Side-chain substitutions in a nanobody modelled against a Corynebacterium HNH nuclease domain protein

The target was an HNH nuclease domain-containing protein from Corynebacterium, and the sequence used may represent a single domain of it. The binder was a 120-residue nanobody (VHH), numbered sequentially along its chain and not by an antibody scheme. All structures and binding changes described here came from computation, and none was measured.

Target sequence: MIIFKEIPGYSRYEVSNKGQVRRKEDGSLLEGGLSSQGYPKVKLTNEDGDRKDENVHVLEARAFYGVVPGGYVTHLNGNKTDNRLGNLRYVVSDPVQAQRAFQRALRERRPRAVRHGDGL

Starting nanobody sequence: QVQLQESGGGLVQPGGSLRLSCTASESVFNAISLGWYRQISGKERELVARIRTSSGSTDYSDSVKGRFTITRDNTKNTVYLQMNSLKRGDTAVYYCNAALRFGFIPLEIWGQGTQVTVSS

The site on the target comprised a strand (L88 to V91), the following loop (V92 to D94) and a helix bearing P95, V96, A98, Q99 and F102. It also took in helical F64 and Y65, loop residue V68, the stretch from H75 to N79, and D82. In each round a script made substitutions in the incumbent, meaning the best design up to that point. All substitutions refer to the binder. The starting nanobody, which was the first incumbent, could not be placed on the target with confidence.

Round 1 introduced I105G+E108M into CDR3, and the incumbent was predicted to remain the better binder. Neither design docked reliably, so no contact could account for the difference. In general terms, glycine removed a hydrophobic side chain and made the loop more flexible, while methionine removed a negative charge.

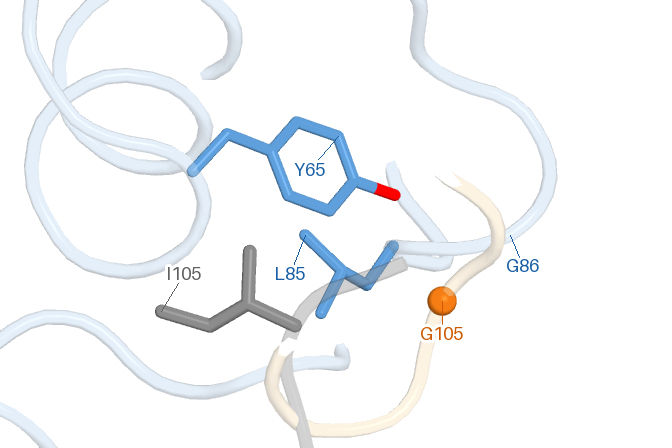
I105G near target Y65, L85 and G86, with the old binder laid onto the new pose; in the close-ups the old side chain is gray, the new one orange and target residues blue. The close-ups each come from a single predicted structure, whose polar contacts are dashed; the text goes by what most predictions agree on, which may be fewer bonds.

Following F104A+I105Y+L107T in round 2, the modelled complex showed impaired binding. Its geometry was again uncertain. All three substitutions made this part of CDR3 smaller or more polar, so a loss of nonpolar surface was a possible cause. The variant was dropped.

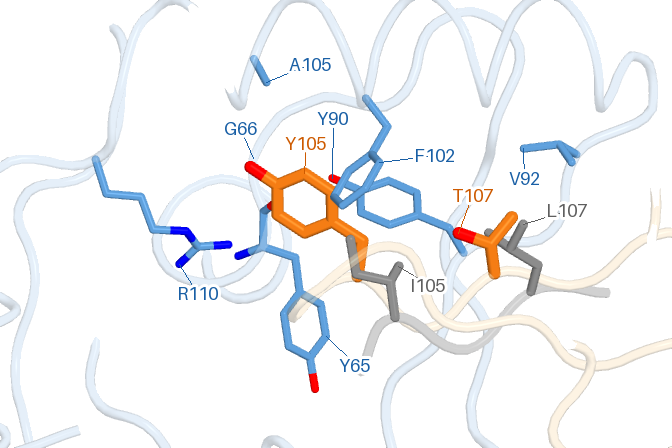
I105Y and L107T with target Y65, Y90, V92 and F102.

Round 3 examined A99D+F102L, and predicted binding was essentially unaffected. The pair added an acid to CDR3 and exchanged an aromatic ring for an aliphatic side chain. No dependable binding mode emerged, and the starting sequence stayed in place.

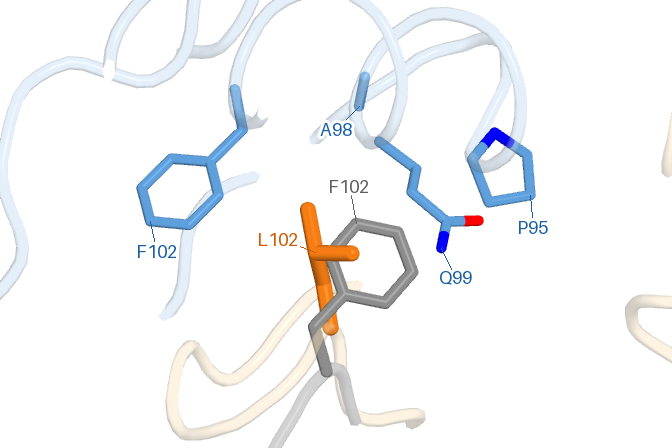
F102L with target P95, A98, Q99 and F102.

Swapped into the incumbent in round 4, F102Y+I105Y impaired computed binding. Each tyrosine brought a hydroxyl to a nonpolar CDR3 position, which can be costly if it is buried without a partner. The placement was too uncertain to show whether that happened, and the pair was not kept.

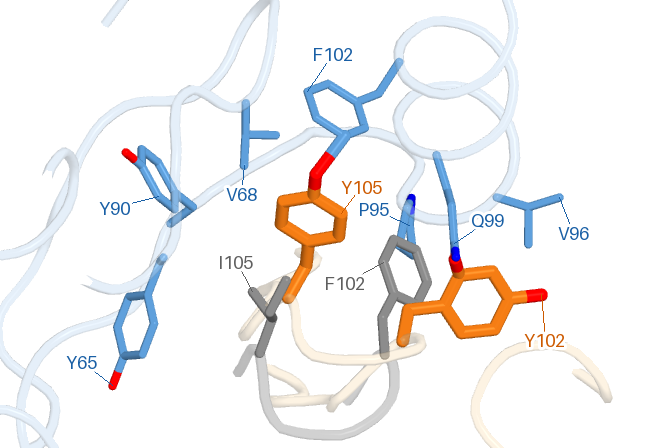
F102Y and I105Y with target Y65, V68, Y90 and Q99.

With F102Q+P106Y+I109Y in round 5, predicted binding went down. The set made binder position 102 polar, removed the backbone restraint of a proline and added bulky rings to CDR3. Without a trustworthy structure these effects could not be told apart, and the incumbent stood.

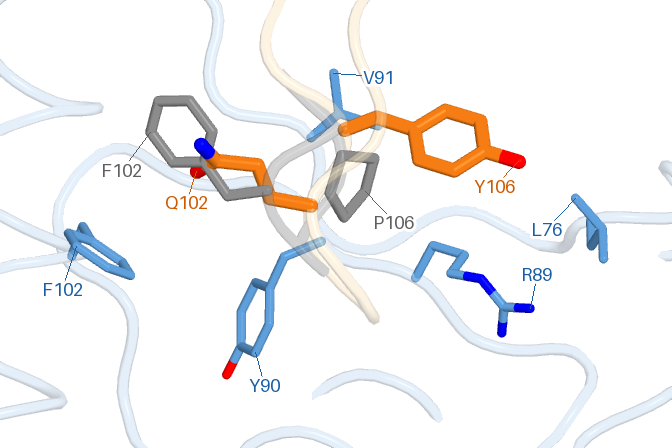
P106Y and F102Q with target R89, Y90, V91 and F102, the old binder laid onto the new pose.

The F102S+L107R variant of round 6 was expected to bind more weakly than the incumbent. Two hydrophobic CDR3 side chains gave way to a small polar one and a long charged one. The binding mode remained unresolved, and the variant was set aside.

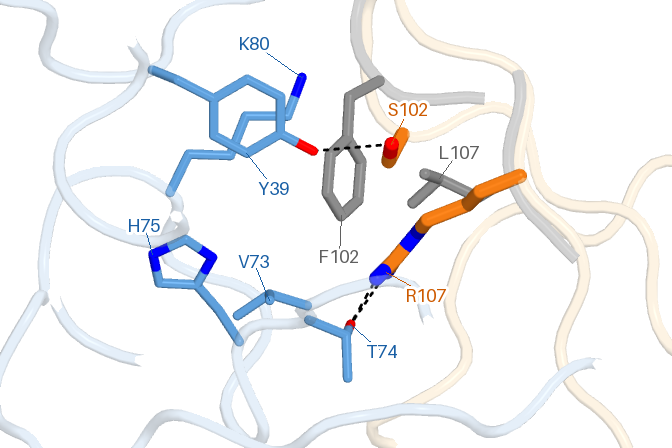
L107R and F102S with target Y39, H75 and K80, the old binder laid onto the new pose.

Round 7 combined S27Y+F102L+L107F, and the model again ranked the incumbent as the better binder. This set added an aromatic ring to CDR1 and kept both CDR3 positions hydrophobic, so nonpolar character alone was apparently insufficient. No reliable contacts were available to say more.

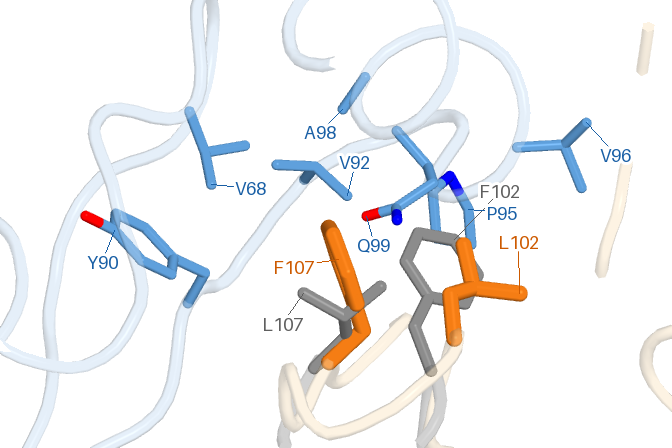
L107F and F102L with target V68, Y90, V92 and P95.

After I105W+P106E+E108D in round 8, the complex showed impaired binding in the model. CDR3 received a large indole ring, lost its proline and gained a further negative charge. The variant had no well-defined placement, and the starting sequence remained the incumbent.

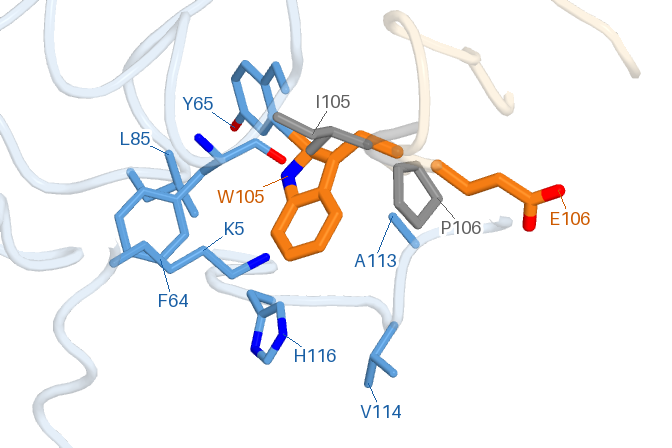
I105W and P106E with target F64, Y65 and L85, the old binder laid onto the new pose.

Round 9 examined A99D+I105L+E108N, and predicted binding was enhanced. The nanobody now docked with confidence. In CDR3, D99 formed a salt bridge with target R89, and L105 packed against target V68 and F102. Binder N108 lay against target R89 and V91, and its backbone hydrogen-bonded to the backbones of target Y90 and V92, much as neighboring strands pair in a sheet.

The loop thus met a basic residue with an acid, a nonpolar patch with an aliphatic side chain, and a strand edge with its own main chain. A99D had not helped alongside F102L in round 3, so the gain could not be assigned to the salt bridge alone. All three substitutions were carried forward.

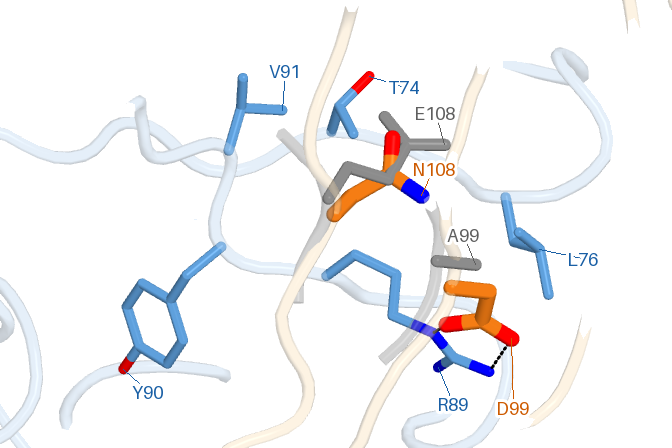
E108N and A99D with target L76, R89, Y90 and V91.

Introduced into this incumbent in round 10, L105I+L107V greatly boosted predicted binding. The restored isoleucine at binder position 105 kept the contacts with target V68 and F102 and also reached Y65, G66 and Y90. Where binder L107 had touched target V92 and P95, the shorter V107 sat on Y90 and V92. Both new side chains were beta-branched, a shape that favors an extended backbone and may have suited pairing with the target strand.

Elsewhere, binder F102 left target P95 for V68 and A98, and framework Y37 of the binder met target L76. Binder L100 lost its contact with target P95, and a salt bridge between binder E44 and target K80 disappeared. The variant became the incumbent, differing from the start by A99D+L107V+E108N.

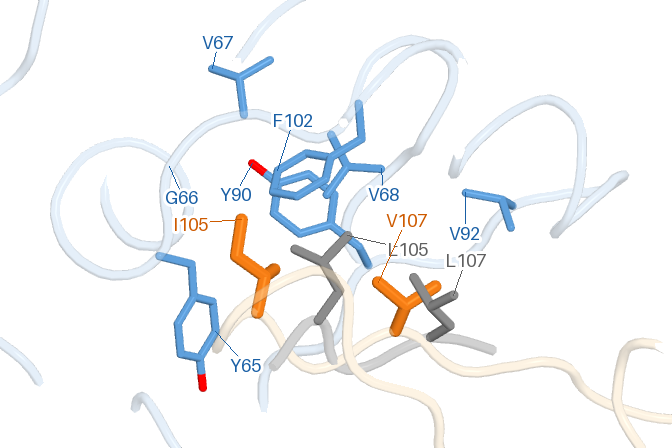
L105I and L107V with target Y65, V68, Y90, V92 and F102.

With F102W+V107Q in round 11, computed binding fell sharply, and the model could no longer place the nanobody reliably. Binder F102 had nestled among target V68, A98, Q99 and F102, and binder V107 had covered target Y90 and V92. Tryptophan may have been too large for the first site, or glutamine too polar for the second. Neither was retained.

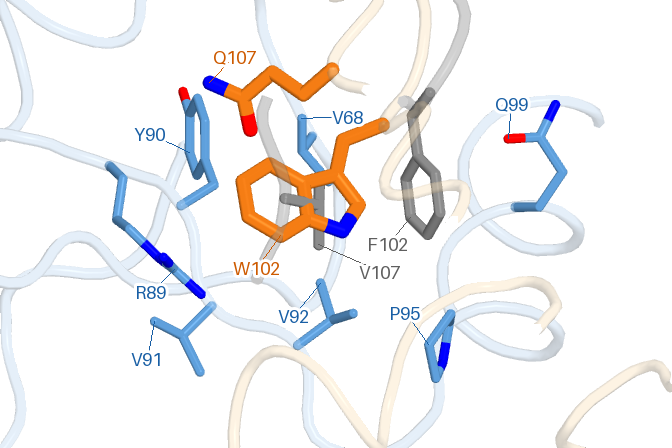
F102W and V107Q with target V68, Y90, V92 and Q99.

The N108Y+I109L variant of round 12 was expected to bind far more weakly than the incumbent. Binder Y108 preserved the contact with target R89 and the backbone bond to Y90, and added packing on L76 and a backbone bond to V92. Binder L109 stayed on target P95 and traded V92 for S93. These contacts did not explain so large a decline, and the pair was discarded.

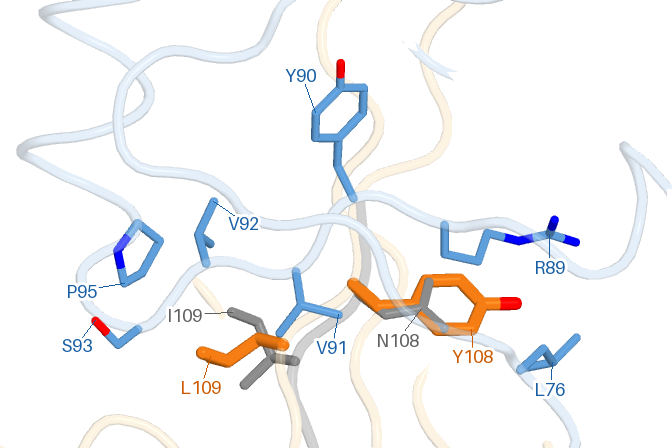
N108Y and I109L with target L76, R89, Y90, V92 and P95.

Round 13 introduced V28I+L100F+I109L, and the incumbent was predicted to be outperformed. In CDR1, V28 had only grazed target P95, whereas I28 packed against it. In CDR3, L100 had lacked a persistent partner, whereas F100 also rested on that proline. Binder L109 kept target P95 and released V92. A proline ring offers a nonpolar face to both aliphatic and aromatic groups, so fuller coverage of it plausibly contributed.

The binder's N-terminus also engaged, with Q1 against target S93 and V2 against D94, and with a backbone bond between V2 and target S93. Contacts from binder Q3 to target P95 and from binder I105 to target G66 were lost. All three substitutions were adopted. Since I109L was tolerated here, N108Y became the likelier cause of the decline in round 12, although it was never tested alone.

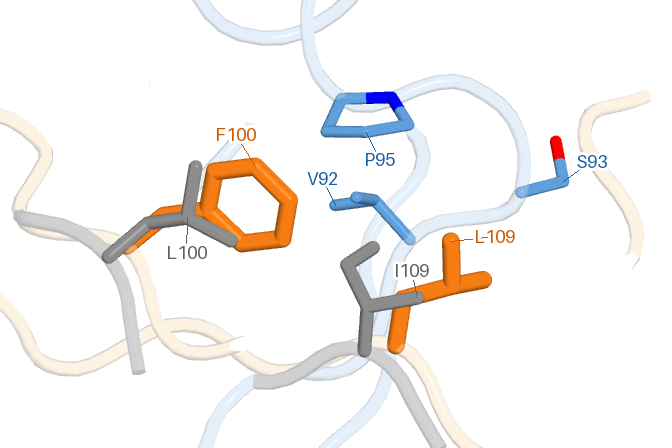
I109L and L100F with target V92, S93 and P95.

Following N30S+F102L+V107L in round 14, the modelled complex showed impaired binding. In CDR1, N30 had hydrogen-bonded to the backbone of target P95 and to Q99 while packing on V96. The shorter S30 bonded only to Q99. Binder L102 kept the same neighbors as phenylalanine, and binder L107 added target V91 and P95, but binder I28, F29 and I105 lost their contacts with target P95, V96 and F102, respectively. A looser fit along the target helix may have outweighed the additions, and the incumbent was retained.

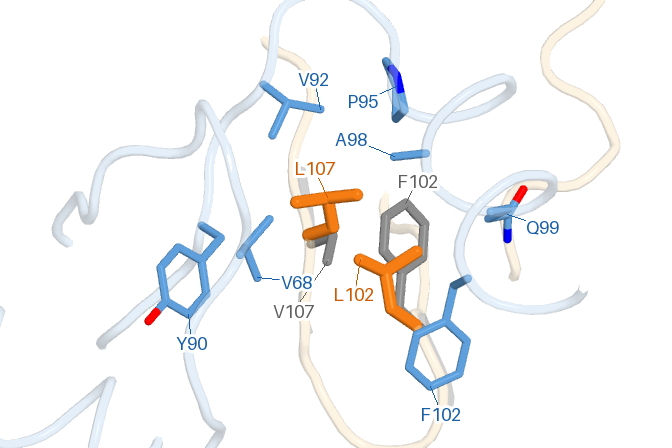
F102L and V107L with target V68, Y90, V92, A98 and F102.

Round 15 examined F102L+P106H+N108E, and predicted binding was greatly diminished. The docking also became unreliable. Binder P106 had packed on target Y65 and R89, and both it and binder N108 had made backbone bonds to the target strand. Since L102 had been compatible with a defined complex in round 14, disturbance of this paired segment was a reasonable suspicion. Having target R89 nearby did not make the glutamate sufficient to rescue the set, which was rejected.

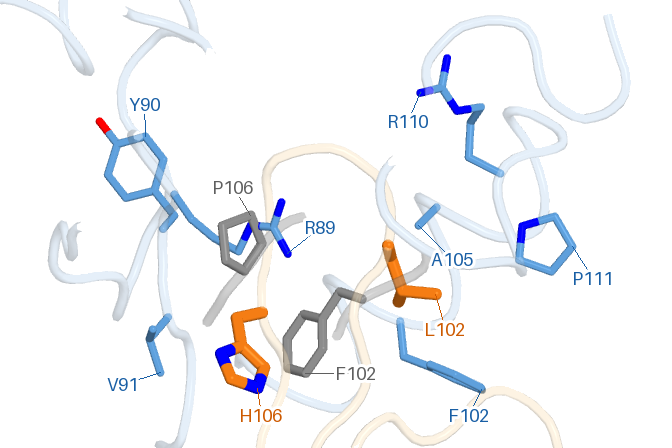
F102L and P106H with target R89, Y90, V91 and F102.

Swapped into the incumbent in round 16, F29Y+N30S+N108V impaired computed binding. In CDR1, Y29 gave up the packing that phenylalanine had made on target V96, and S30 retained only a hydrogen bond to target Q99. Binder V108 kept target R89 and the backbone bond to Y90 but lost the bond to V92. Binder V2 slipped from target S93, D94 and P95 onto V96, and binder R101 came close to the like-charged target R89. Weaker anchoring around the start of the helix offered one explanation, and the set was not adopted.

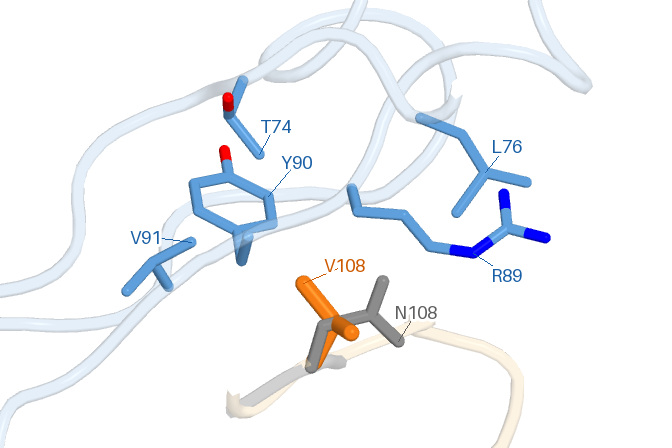
N108V with target L76, R89, Y90 and V91.

With I28F+L109G in round 17, predicted binding went down. Binder F28 still packed on target P95, but G109, having no side chain, lost that contact and only brushed target V92. Binder S27 and W110 picked up target V96 and V91, respectively, while the N-terminus let go of target S93 and D94. The result was consistent with a need for a hydrophobic side chain at position 109, though the larger ring at 28 may also have mattered. The incumbent was unchanged.

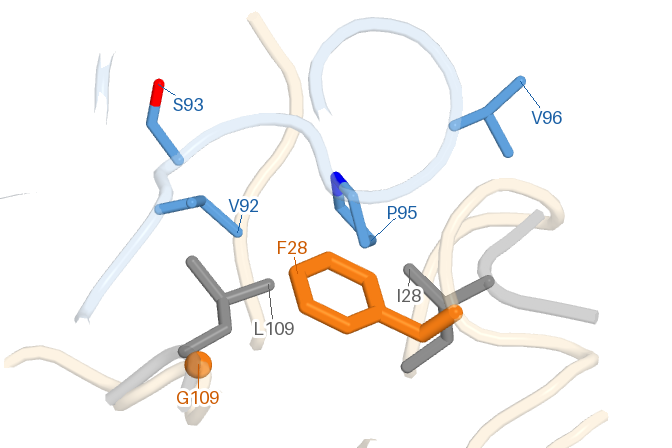
I28F and L109G with target V92, S93, P95 and V96.

The F100I+P106Y+N108W variant of round 18 was expected to bind much more weakly than the incumbent. The nanobody docked differently, with I100 on target F102 instead of P95. Binder Y106 lost target Y65 and took over the backbone bonds to Y90 and V92, while binder W108 moved along to target V91 and S93, keeping only the bond to V92. CDR3 appeared to have slid along the strand, perhaps to accommodate the large rings. The variant was dropped.

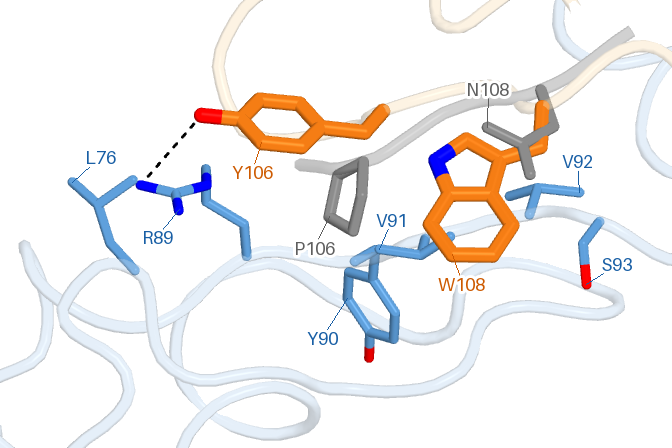
P106Y and N108W with target R89, Y90, V91, V92 and S93, the old binder laid onto the new pose.

Round 19 introduced N30S+F104R, and the incumbent was predicted to remain the better binder. Binder S30 held none of the contacts that asparagine had made with target P95, V96 and Q99. Binder R104 found no stable partner, whereas phenylalanine had packed on target Y65. Binder I28, F29 and R101 also lost their contacts with the helix carrying target P95, and new ones from binder I105 to target G66 and from binder W110 to target V91 evidently did not compensate. Every variant containing N30S had fared worse, though always in company with other substitutions.

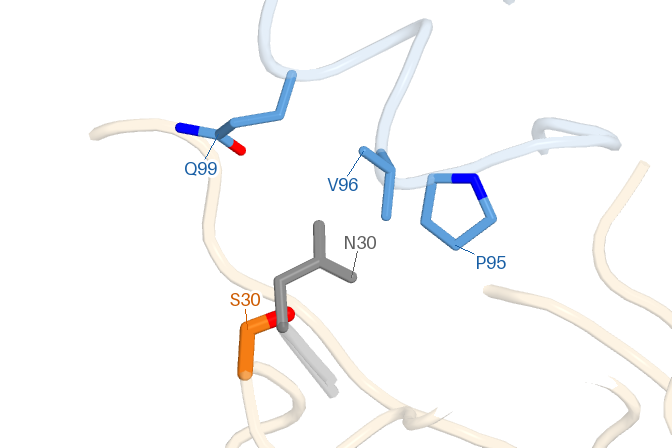
N30S with target P95, V96 and Q99.

The best design overall was that of round 13, which carried V28I+A99D+L100F+L107V+E108N+I109L. It had a confidently modelled interface and was predicted to bind far better than the starting nanobody.

Final nanobody sequence: QVQLQESGGGLVQPGGSLRLSCTASESIFNAISLGWYRQISGKERELVARIRTSSGSTDYSDSVKGRFTITRDNTKNTVYLQMNSLKRGDTAVYYCNADFRFGFIPVNLWGQGTQVTVSS

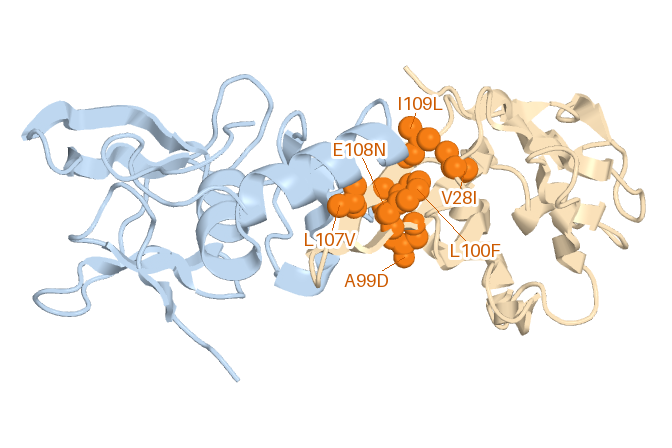
The whole final complex, with the target pale blue, the binder pale orange and the side chains that differ from the start as orange spheres.

Taken together, the predictions favored a CDR3 that paired its backbone with target Y90 and V92, using proline at binder position 106, a small beta-branched valine at 107 and asparagine at 108. Next to this segment they favored nonpolar side chains, with binder F102 and I105 filling the patch around target V68 and F102, and binder F104 on target Y65. Target P95 was best covered by binder I28, F100 and L109 together with V2, while binder F29 packed on target V96 and the amide of binder N30 reached both the P95 backbone and Q99. Framework residues completed the interface, with binder Y37 and W110 on target L76 and binder E44 and R45 hydrogen-bonding around target N77. Binder D99 was retained, but its salt bridge was absent from the final contacts, so its role remained uncertain.

The predictions disfavored sets that placed large rings at binder positions 106 or 108, polar or charged side chains at 104 or 107, serine at 30 or glycine at 109, and no set that replaced binder F102 was an improvement. Because substitutions were always made in groups, these preferences were inferred from combinations and not established for single residues.